The starting design is a nanobody (VHH), modelled against a helix and neighbouring loops of the phosphoenolpyruvate synthase regulatory protein from Gammaproteobacteria. All structures and effects described here are computed, not measured.

Target sequence: MVSSCVDSGLSIILAESGGLMLDVFAPFIEPLERELAVNRHSRVGQAHGMVDFETYHRRINAMNFALTHDDGIAINYDDADVILVAVSRAGKTPTCIYLALHYGVRAANYPLTDEDLEQDRLPPRLRPYRKKLFGLTIDPDRLQQIRQERRPNSRYANLETCRREVAAAETMFRMERIPTLSTTHTSIEEISSKVLGTLGLQREMY

Starting nanobody: QVQLQESGGGLVQPGGSLRLSCAASGTTDPILLMGWYRQAPGKERELVASIMSGWPTIYAESVEGRFTISRDNVKNTLYLQMNSLKPEDTAMYYCRDILRDSWGQGTQVTVSS

Predicted structure:
């Protein structure tokens, strides 16, 4: 279980300026989109107004959830609103963080392993949560570019490896009827909106 | 490419303190979201603390009030001040650039009497 720590003076300012707190994260949207290798379509300015304490705490709790259920570390997804499933570097972590910060959605992140990709079936850990799954895919050439930047000249960044992983993941999503979206040319806002709409998730925007 | 190097681990008695450091190199850009993780033998790796500018720091419940995460953006270095250490804090500690999914090699912390 993870909790946040906020200075009492800062906490007062944040509570009185809930919309301002969301504006503090506006400078991070472009860096998050850069990590996703997507472009921002359009951005409506954050509404300034009174934000109730429950909405603020929901976002804090969702952020804590996203960080503790990132990268396949968690073994229990009962409290997840959604589980993003994809090969490594297809955009899961930035999307989970965006969902948490802007919508208070508890998003988990499951990176498909080599062992997972050898099967056309869902990994056993995910099977109980089929209705919470959303697949992300990406153009293999784009994936190779992202991975090369992170780990140059590795097998992980080899183009044939990227093509094999993406093809295997897409086959699994198709066979298991998992809703899927390509991140190659889709903004983080659009990806998040599609996830929410497809899974029927309740949201609050500011 | 970002490279992360932890230091500051060691053997300490219960109730003692340690300060872990994580030096980041290979980039001049700010690292937006960083965290400390730990893994005890036979257990899953877990988030200990995370830091992002303009957002409340996040701590695992088991370390709240005892550990403090901080960073020096000029030196591009992440810190974890660990006070009132308990045997349960024994683990390999890793720093991570969360958005880039880059990990350090880890530093061992052992708390025993």
């Amino acid at each position: 279980m993870v909790s946040s720590c906020v200075d009492s003076g800062l906490s007062i300012i944040l509570a009185e300026s809930g919309g301002l707190m969301l504006d503090v994260f506006a400078p991070f949207i472009e860096p998050l989109e850069r990590e996703l290798a997507v472009n921002r379509h359009s951005r409506v300015g954050q509404a300034h107004g009174m934000v109730d304490f429950e909405t603020y705490h929901r976002r804090i709790n969702a952020m804590n959830f996203a960080l503790t259920h990132d990268d396949g570390i968690a073994i229990n997804y009962d409290d997840a609103d959604v589980i993003l499933v994809a090969v490594s570097r297809a955009g899961k972590t930035p999307t989970c963080i965006y969902l948490a910060l802007h919508y208070g959605v508890r998003a988990a992140n499951y990176p498909l392993t080599d062992e997972d990709l050898e099967q056309d079936r869902l990994p056993p850990r995910l099977r109980p949560y089929r209705k919470k799954l959303f697949g992300l895919t990406i153009d293999p050439d784009r994936l190779q570019q992202i991975r090369q930047e992170r780990r140059p000249n590795s097998r992980y960044a080899n183009l044939e490896t990227c093509r094999r992983e993406v093809a295997a993941a897409e086959t699994m999503f198709r066979m298991e009827r998992i809703p899927t979206l390509s991140t190659t040319h889709t903004s983080i806002e659009e990806i998040s909106s599609k996830v929410l709409g497809t899974l029927g998730l309740q949201r609050e925007m500011y | 490419q970002v490279q992360l190097q932890e230091s500051g681990g060691g053997l300490v008695q219960p109730g003692g303190s340690l300060r872990l450091s994580c030096a980041a190199s290979g980039t001049t850009d700010p690292i937006l979201l960083m965290g400390w993780y730990r893994q005890a033998p036979g257990k899953e790796r877990e988030l200990v603390a995370s830091i992002m500018s303009g957002w409340p720091t996040i701590y695992a419940e088991s370390v709240e009030g005892r550990f403090t995460i901080s960073r020096d953006n000029v030196k591009n270095t992440l810190y974890l001040q660990m006070n009132s250490l308990k045997p349960e804090d024994t683990a390999m500690y890793y720093c991570r650039d969360i958005l880039r999914d880059s990990w350090g090699q880890g530093t061992q912390v052992t708390v025993s009497s």

Numbering is sequential along each chain and follows no antibody scheme. The binder's L33 in CDR1 and M52, W55, P56 and I58 in CDR2 cover a largely hydrophobic patch formed by target I60, M63, N64 and L101. Its framework L47 and CDR3 I98 meet target L67, while its Y37 rests on target I73. CDR3 also reaches charged residues: binder R96 forms a salt bridge with target D70, binder R100 lies against target R150, and binder D101 sits near target D71.

## Round 1: positions 53, 58 and 101

Variant S53T+I58L+D101R is predicted to be affinity-enhancing. Binder D101 faced a like charge in target D71, and arginine turns that encounter into a salt bridge, although it also approaches target R89. Binder residue 58 moves from target N64 to I60 and M63, better partners for an aliphatic side chain, while T53 makes only a glancing contact.

The pose shifts, adding a salt bridge from binder R96 to target D71 and a hydrogen bond from binder Y37 to the backbone of target L67. The charge reversal is an attractive explanation, but this round cannot separate the changes. All three enter the working design.

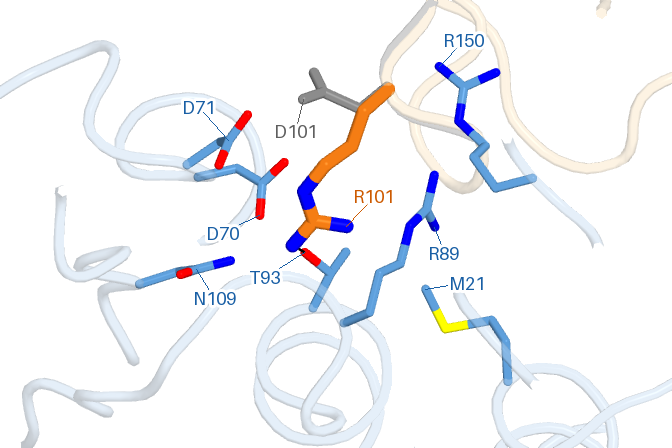
D101R near target D70, D71 and R89, with the old binder laid onto the new pose, the old side chain gray, the new one orange and target residues blue. Here and below, any dashes link polar atoms that lie close in one sampled model; the discussion ignores those that don't recur across predictions.

## Round 2: positions 52, 54 and 96

If M52P+G54F+R96T is made, the binder is expected to bind far worse. No reliable pose emerges, so only the old contacts offer clues. Binder M52 lay against target F28 and M63, and binder R96 paired with target D70 and D71. Threonine removes that charge, while proline and the loss of glycine may distort CDR2. The working design stands.

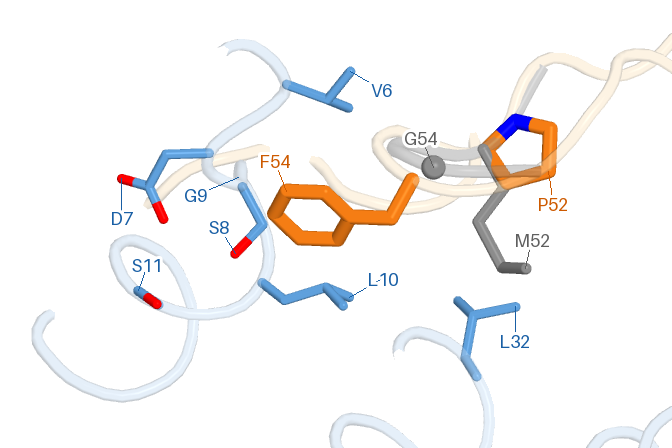
G54F and M52P laid onto the earlier pose, near target V6 to S11 and L32.

## Round 3: positions 33 and 99

In the presence of L33I+L99A, predicted binding is greatly diminished, and the complex cannot be placed with confidence. Binder L33 contacted target M63 and L67, where isoleucine's branch near the backbone may fit poorly. Binder L99 only brushed the target, but alanine could remove support for CDR3. Neither change is kept.

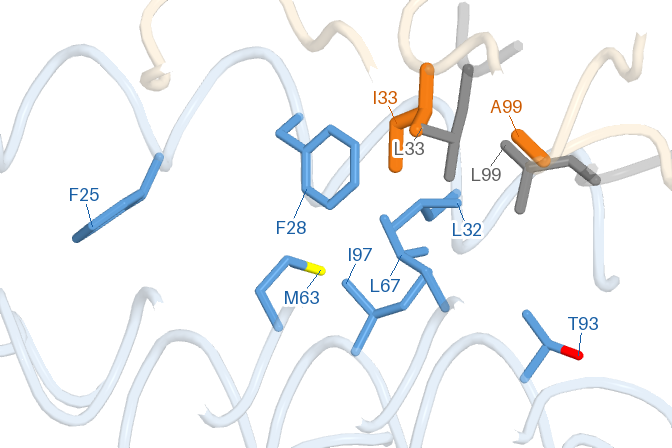
L99A and L33I with target F28, M63, L67, T93 and I97.

## Round 4: positions 29 and 55

D29F+W55F leaves the nanobody a weaker binder in the prediction. Binder residue 29 exchanges target E16 for G9. The smaller ring at binder position 55 retains target L32, I60 and L101 and trades L36 for M63, while binder L33 loses target L67. Either change could be responsible, and both are dropped.

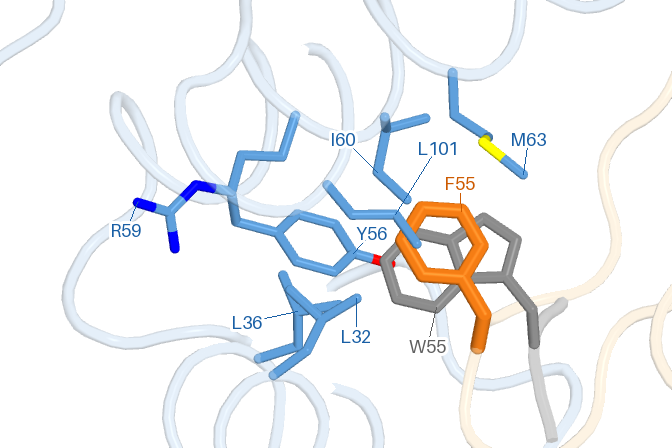
W55F among target L32, L36, I60, M63 and L101.

## Round 5: position 29

Variant D29Y is predicted to be affinity-lowering. Binder D29 lay against target E16, whereas tyrosine finds no lasting partner. Both aromatic replacements here occur in poorer variants, suggesting that a large ring has little to gain, though the contacts do not explain the preference for aspartate. D29 stays.

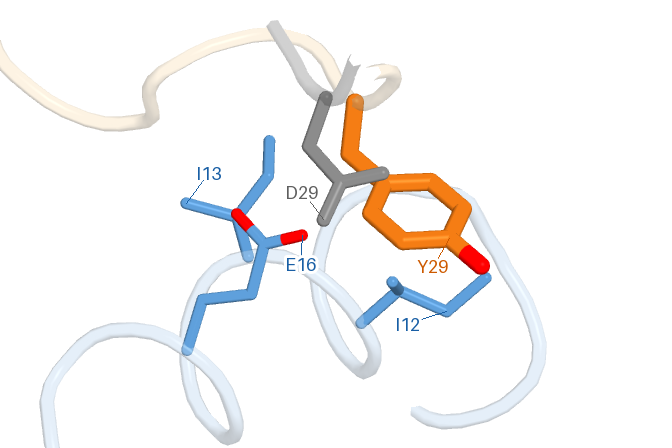
D29Y near target I12, I13 and E16.

## Round 6: position 32

With L32F, the binder is expected to bind the target better. The contacts do not account for this: leucine touched target I13 and F25, and phenylalanine has no persistent target contact. An effect on the shape of CDR1 is possible. L32F joins the working design.

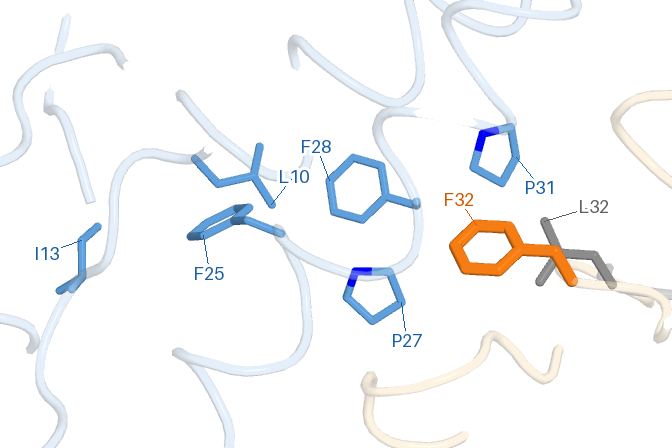
L32F near target I13, F25, P27 and F28.

## Round 7: positions 55, 56 and 58

In the presence of W55F+P56Y+L58N, modelled binding falls sharply. Binder residue 55 leaves target R59, I60 and L101 for I29 and E33, and the new tyrosine lies against target L32 and L36. Binder N58 hydrogen-bonds to target N64 but gives up leucine's contacts with I60 and M63.

In the shifted pose, binder L33 and M52 also lose target M63. The new contacts apparently cannot repay the loss of the hydrophobic patch, and the variant is discarded.

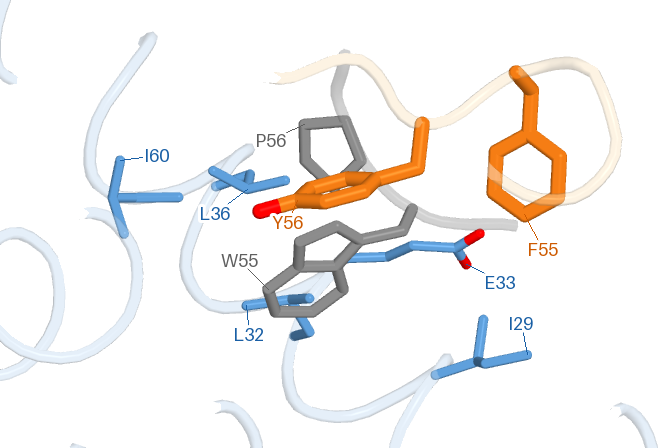
W55F and P56Y near target I29, L32, E33 and L36, with the old binder laid onto the new pose.

## Round 8: positions 52, 55 and 101

M52F+W55F+R101D leaves a much weaker predicted binder. Both phenylalanines retain their predecessors' main hydrophobic partners. Binder residue 101, however, loses its salt bridge to target D71 and its hydrogen bond to target S88, making only a backbone hydrogen bond with target R150. The pose shifts, and binder Y37 loses its hydrogen bond. The charge reversal is the likeliest cause, and nothing is carried forward.

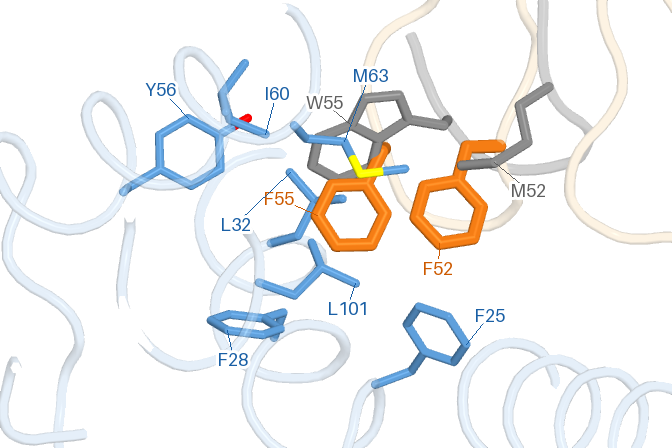
W55F and M52F near target F28, I60, M63 and L101.

## Round 9: position 96

Variant R96T is predicted to lower affinity greatly. Binder R96 bridged target D70 and D71, whereas short, uncharged threonine holds no target contact and the pose moves. This change alone could account for the loss in round 2. R96 stays.

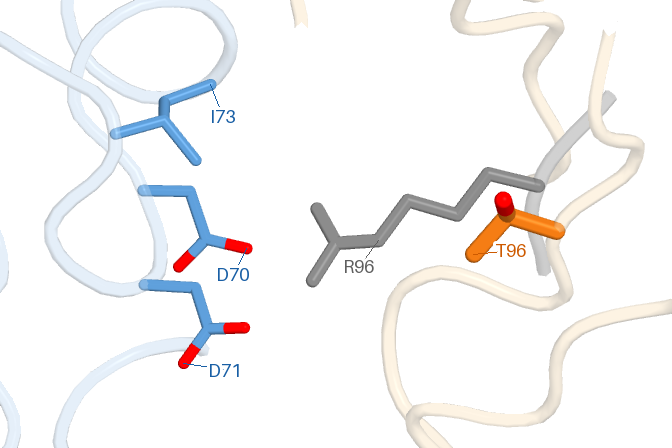
R96T beside target D70, D71 and I73.

## Round 10: position 58

If L58R is made, the binder is expected to bind far worse, and no dependable pose is found. Binder L58 nestled against target I60, M63 and N64. A long, charged side chain probably cannot be accommodated on this mostly nonpolar surface. Leucine is retained.

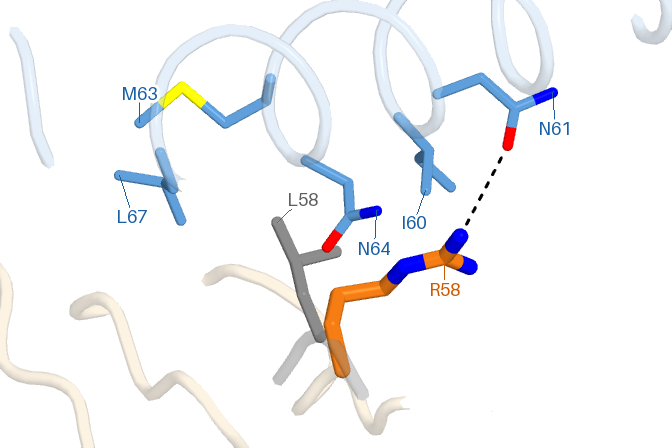
L58R beside target I60, M63, N64 and L67.

## Round 11: position 101

In the presence of R101D alone, computed binding is much diminished. The salt bridge to target D71 and the hydrogen bond to target S88 give way to an aspartate facing D71's like charge. Binder Y37 and L99 also lose their hydrogen bonds to the target. This isolates the value of R101, which stays, and supports the readings of rounds 1 and 8.

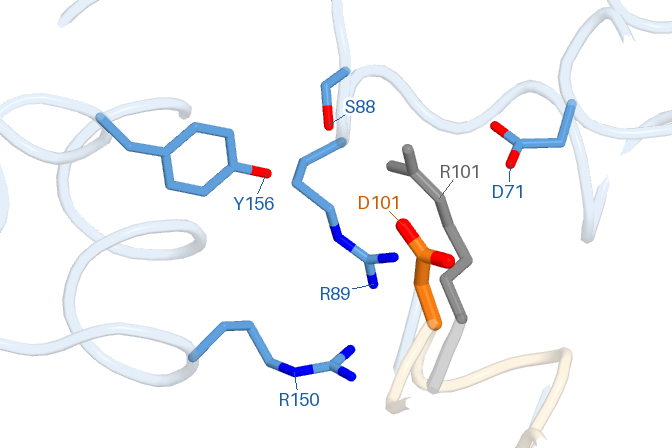
R101D near target D71, S88, R89 and R150.

## Round 12: positions 32, 33 and 59

F32M+L33M+Y59D is predicted to leave a weaker binder. Binder M32 gains target P27 and P31, binder M33 trades target M63 for L67 and I97, and binder residue 59 still only grazes target N64. Added contacts thus need not help. Leaving M63 may matter, but the cause is unresolved, and the changes are dropped.

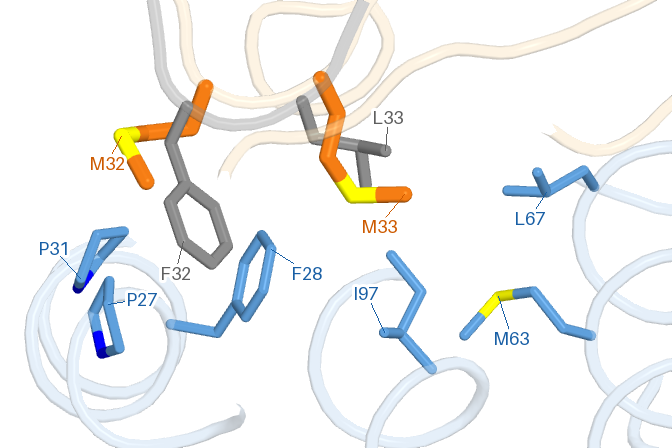
F32M and L33M with target P27, P31, M63, L67 and I97.

## Round 13: positions 30, 55 and 100

Variant P30S+W55F+R100L is predicted to be roughly affinity-preserving. Binder residue 30 remains off the interface, and F55 keeps target I60 and L101 while trading R59 for M63. Binder L100 retains the backbone hydrogen bond to target R89 and removes a like charge beside target R150, without a net gain for the variant. The working design is unchanged.

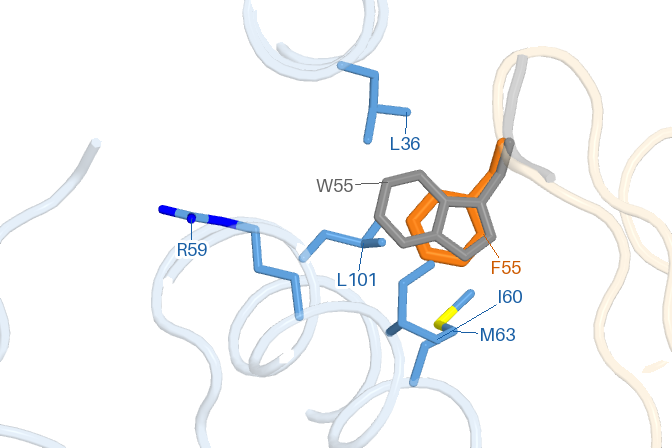
W55F near target R59, I60, M63 and L101, with the old binder laid onto the new pose.

## Round 14: positions 53 and 55

If T53S+W55F is made, the binder is expected to bind about equally well. Neither side chain at binder position 53 engages the target, and F55 again covers target I60, M63 and L101. Either aromatic ring seems adequate, so the losses in rounds 4, 7 and 8 probably arise from the accompanying changes. Neither change is adopted.

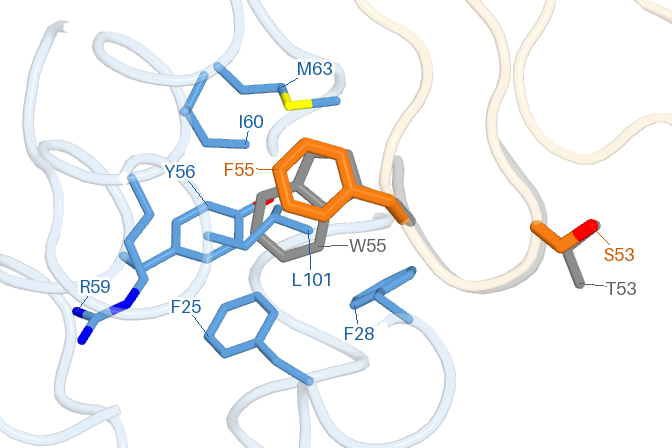
W55F and T53S near target F28, I60, M63 and L101.

## Round 15: positions 53 and 100

In the presence of T53S+R100D, predicted binding is enhanced. Binder D100 keeps the backbone hydrogen bond to target R89 and replaces repulsion from target R150 with a salt bridge. Binder S53 still has no partner and was part of a neutral variant in round 14, so R100D is the probable source of the gain. Both enter the working design.

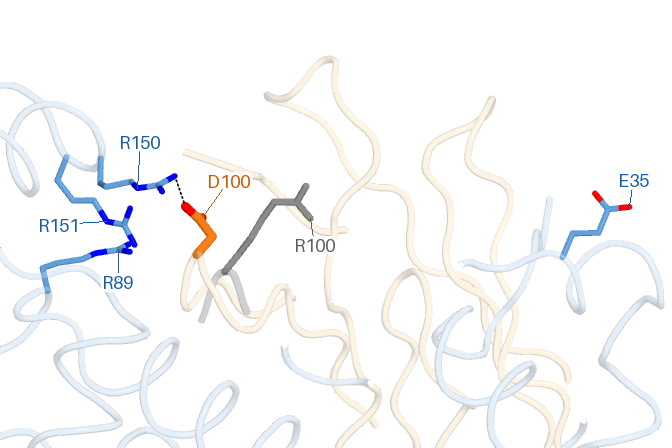
R100D near target R89, R150 and R151.

## Round 16: positions 55 and 100

W55F+D100L leaves a weaker binder in the model. Binder F55 makes the same contacts as in round 14, but L100 only skims target R89 and R150, losing both the hydrogen bond and the salt bridge as the pose shifts. Leucine appeared tolerable in place of arginine, but here it displaces a favorable charge pair, which probably explains the difference. The variant is set aside.

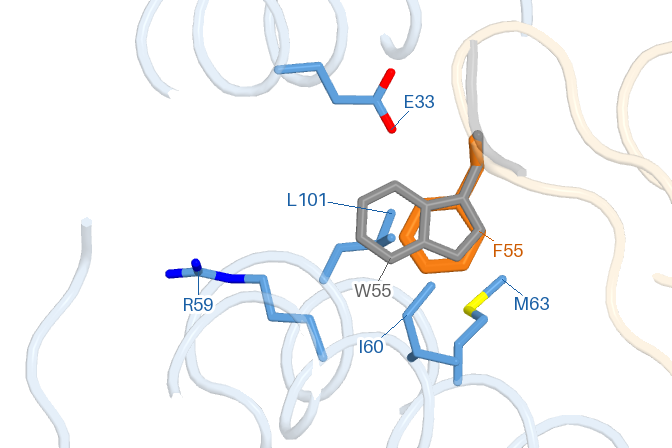
W55F near target R59, I60, M63 and L101, with the old binder laid onto the new pose.

## The final design

The best design is that of round 15: QVQLQESGGGLVQPGGSLRLSCAASGTTDPIFLMGWYRQAPGKERELVASIMSGWPTLYAESVEGRFTISRDNVKNTLYLQMNSLKPEDTAMYYCRDILDRSWGQGTQVTVSS

It differs from the start by L32F+I58L+R100D+D101R, position 53 having returned to serine. Its interface is modelled with confidence, and it is predicted to bind far better than the starting nanobody.

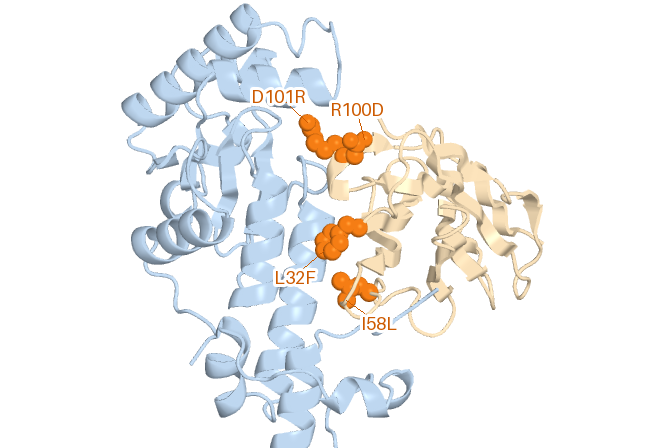
The final complex, with the target pale blue, the binder pale orange and side chains that differ from the start as orange spheres.

## What the target wants

The predictions favor matched charges in CDR3: arginine at binder positions 96 and 101 for the acidic target loop at D70 and D71, and aspartate at binder position 100 for target R150. They also favor hydrophobic cover of target I60, M63, L67 and L101, supplied by binder L33, L47, M52, L58, I98 and an aromatic residue at 55. Binder Y37 and W103 extend the interface onto target I73, and F32 is preferred to leucine for reasons the contacts leave open.

The clearest things to avoid in the binder, by these predictions, are threonine at 96, aspartate at 101 and arginine at 58, with a smaller penalty for tyrosine at 29. Combinations that pull CDR1 and CDR2 away from target M63 are also disfavored, even when they create new contacts elsewhere.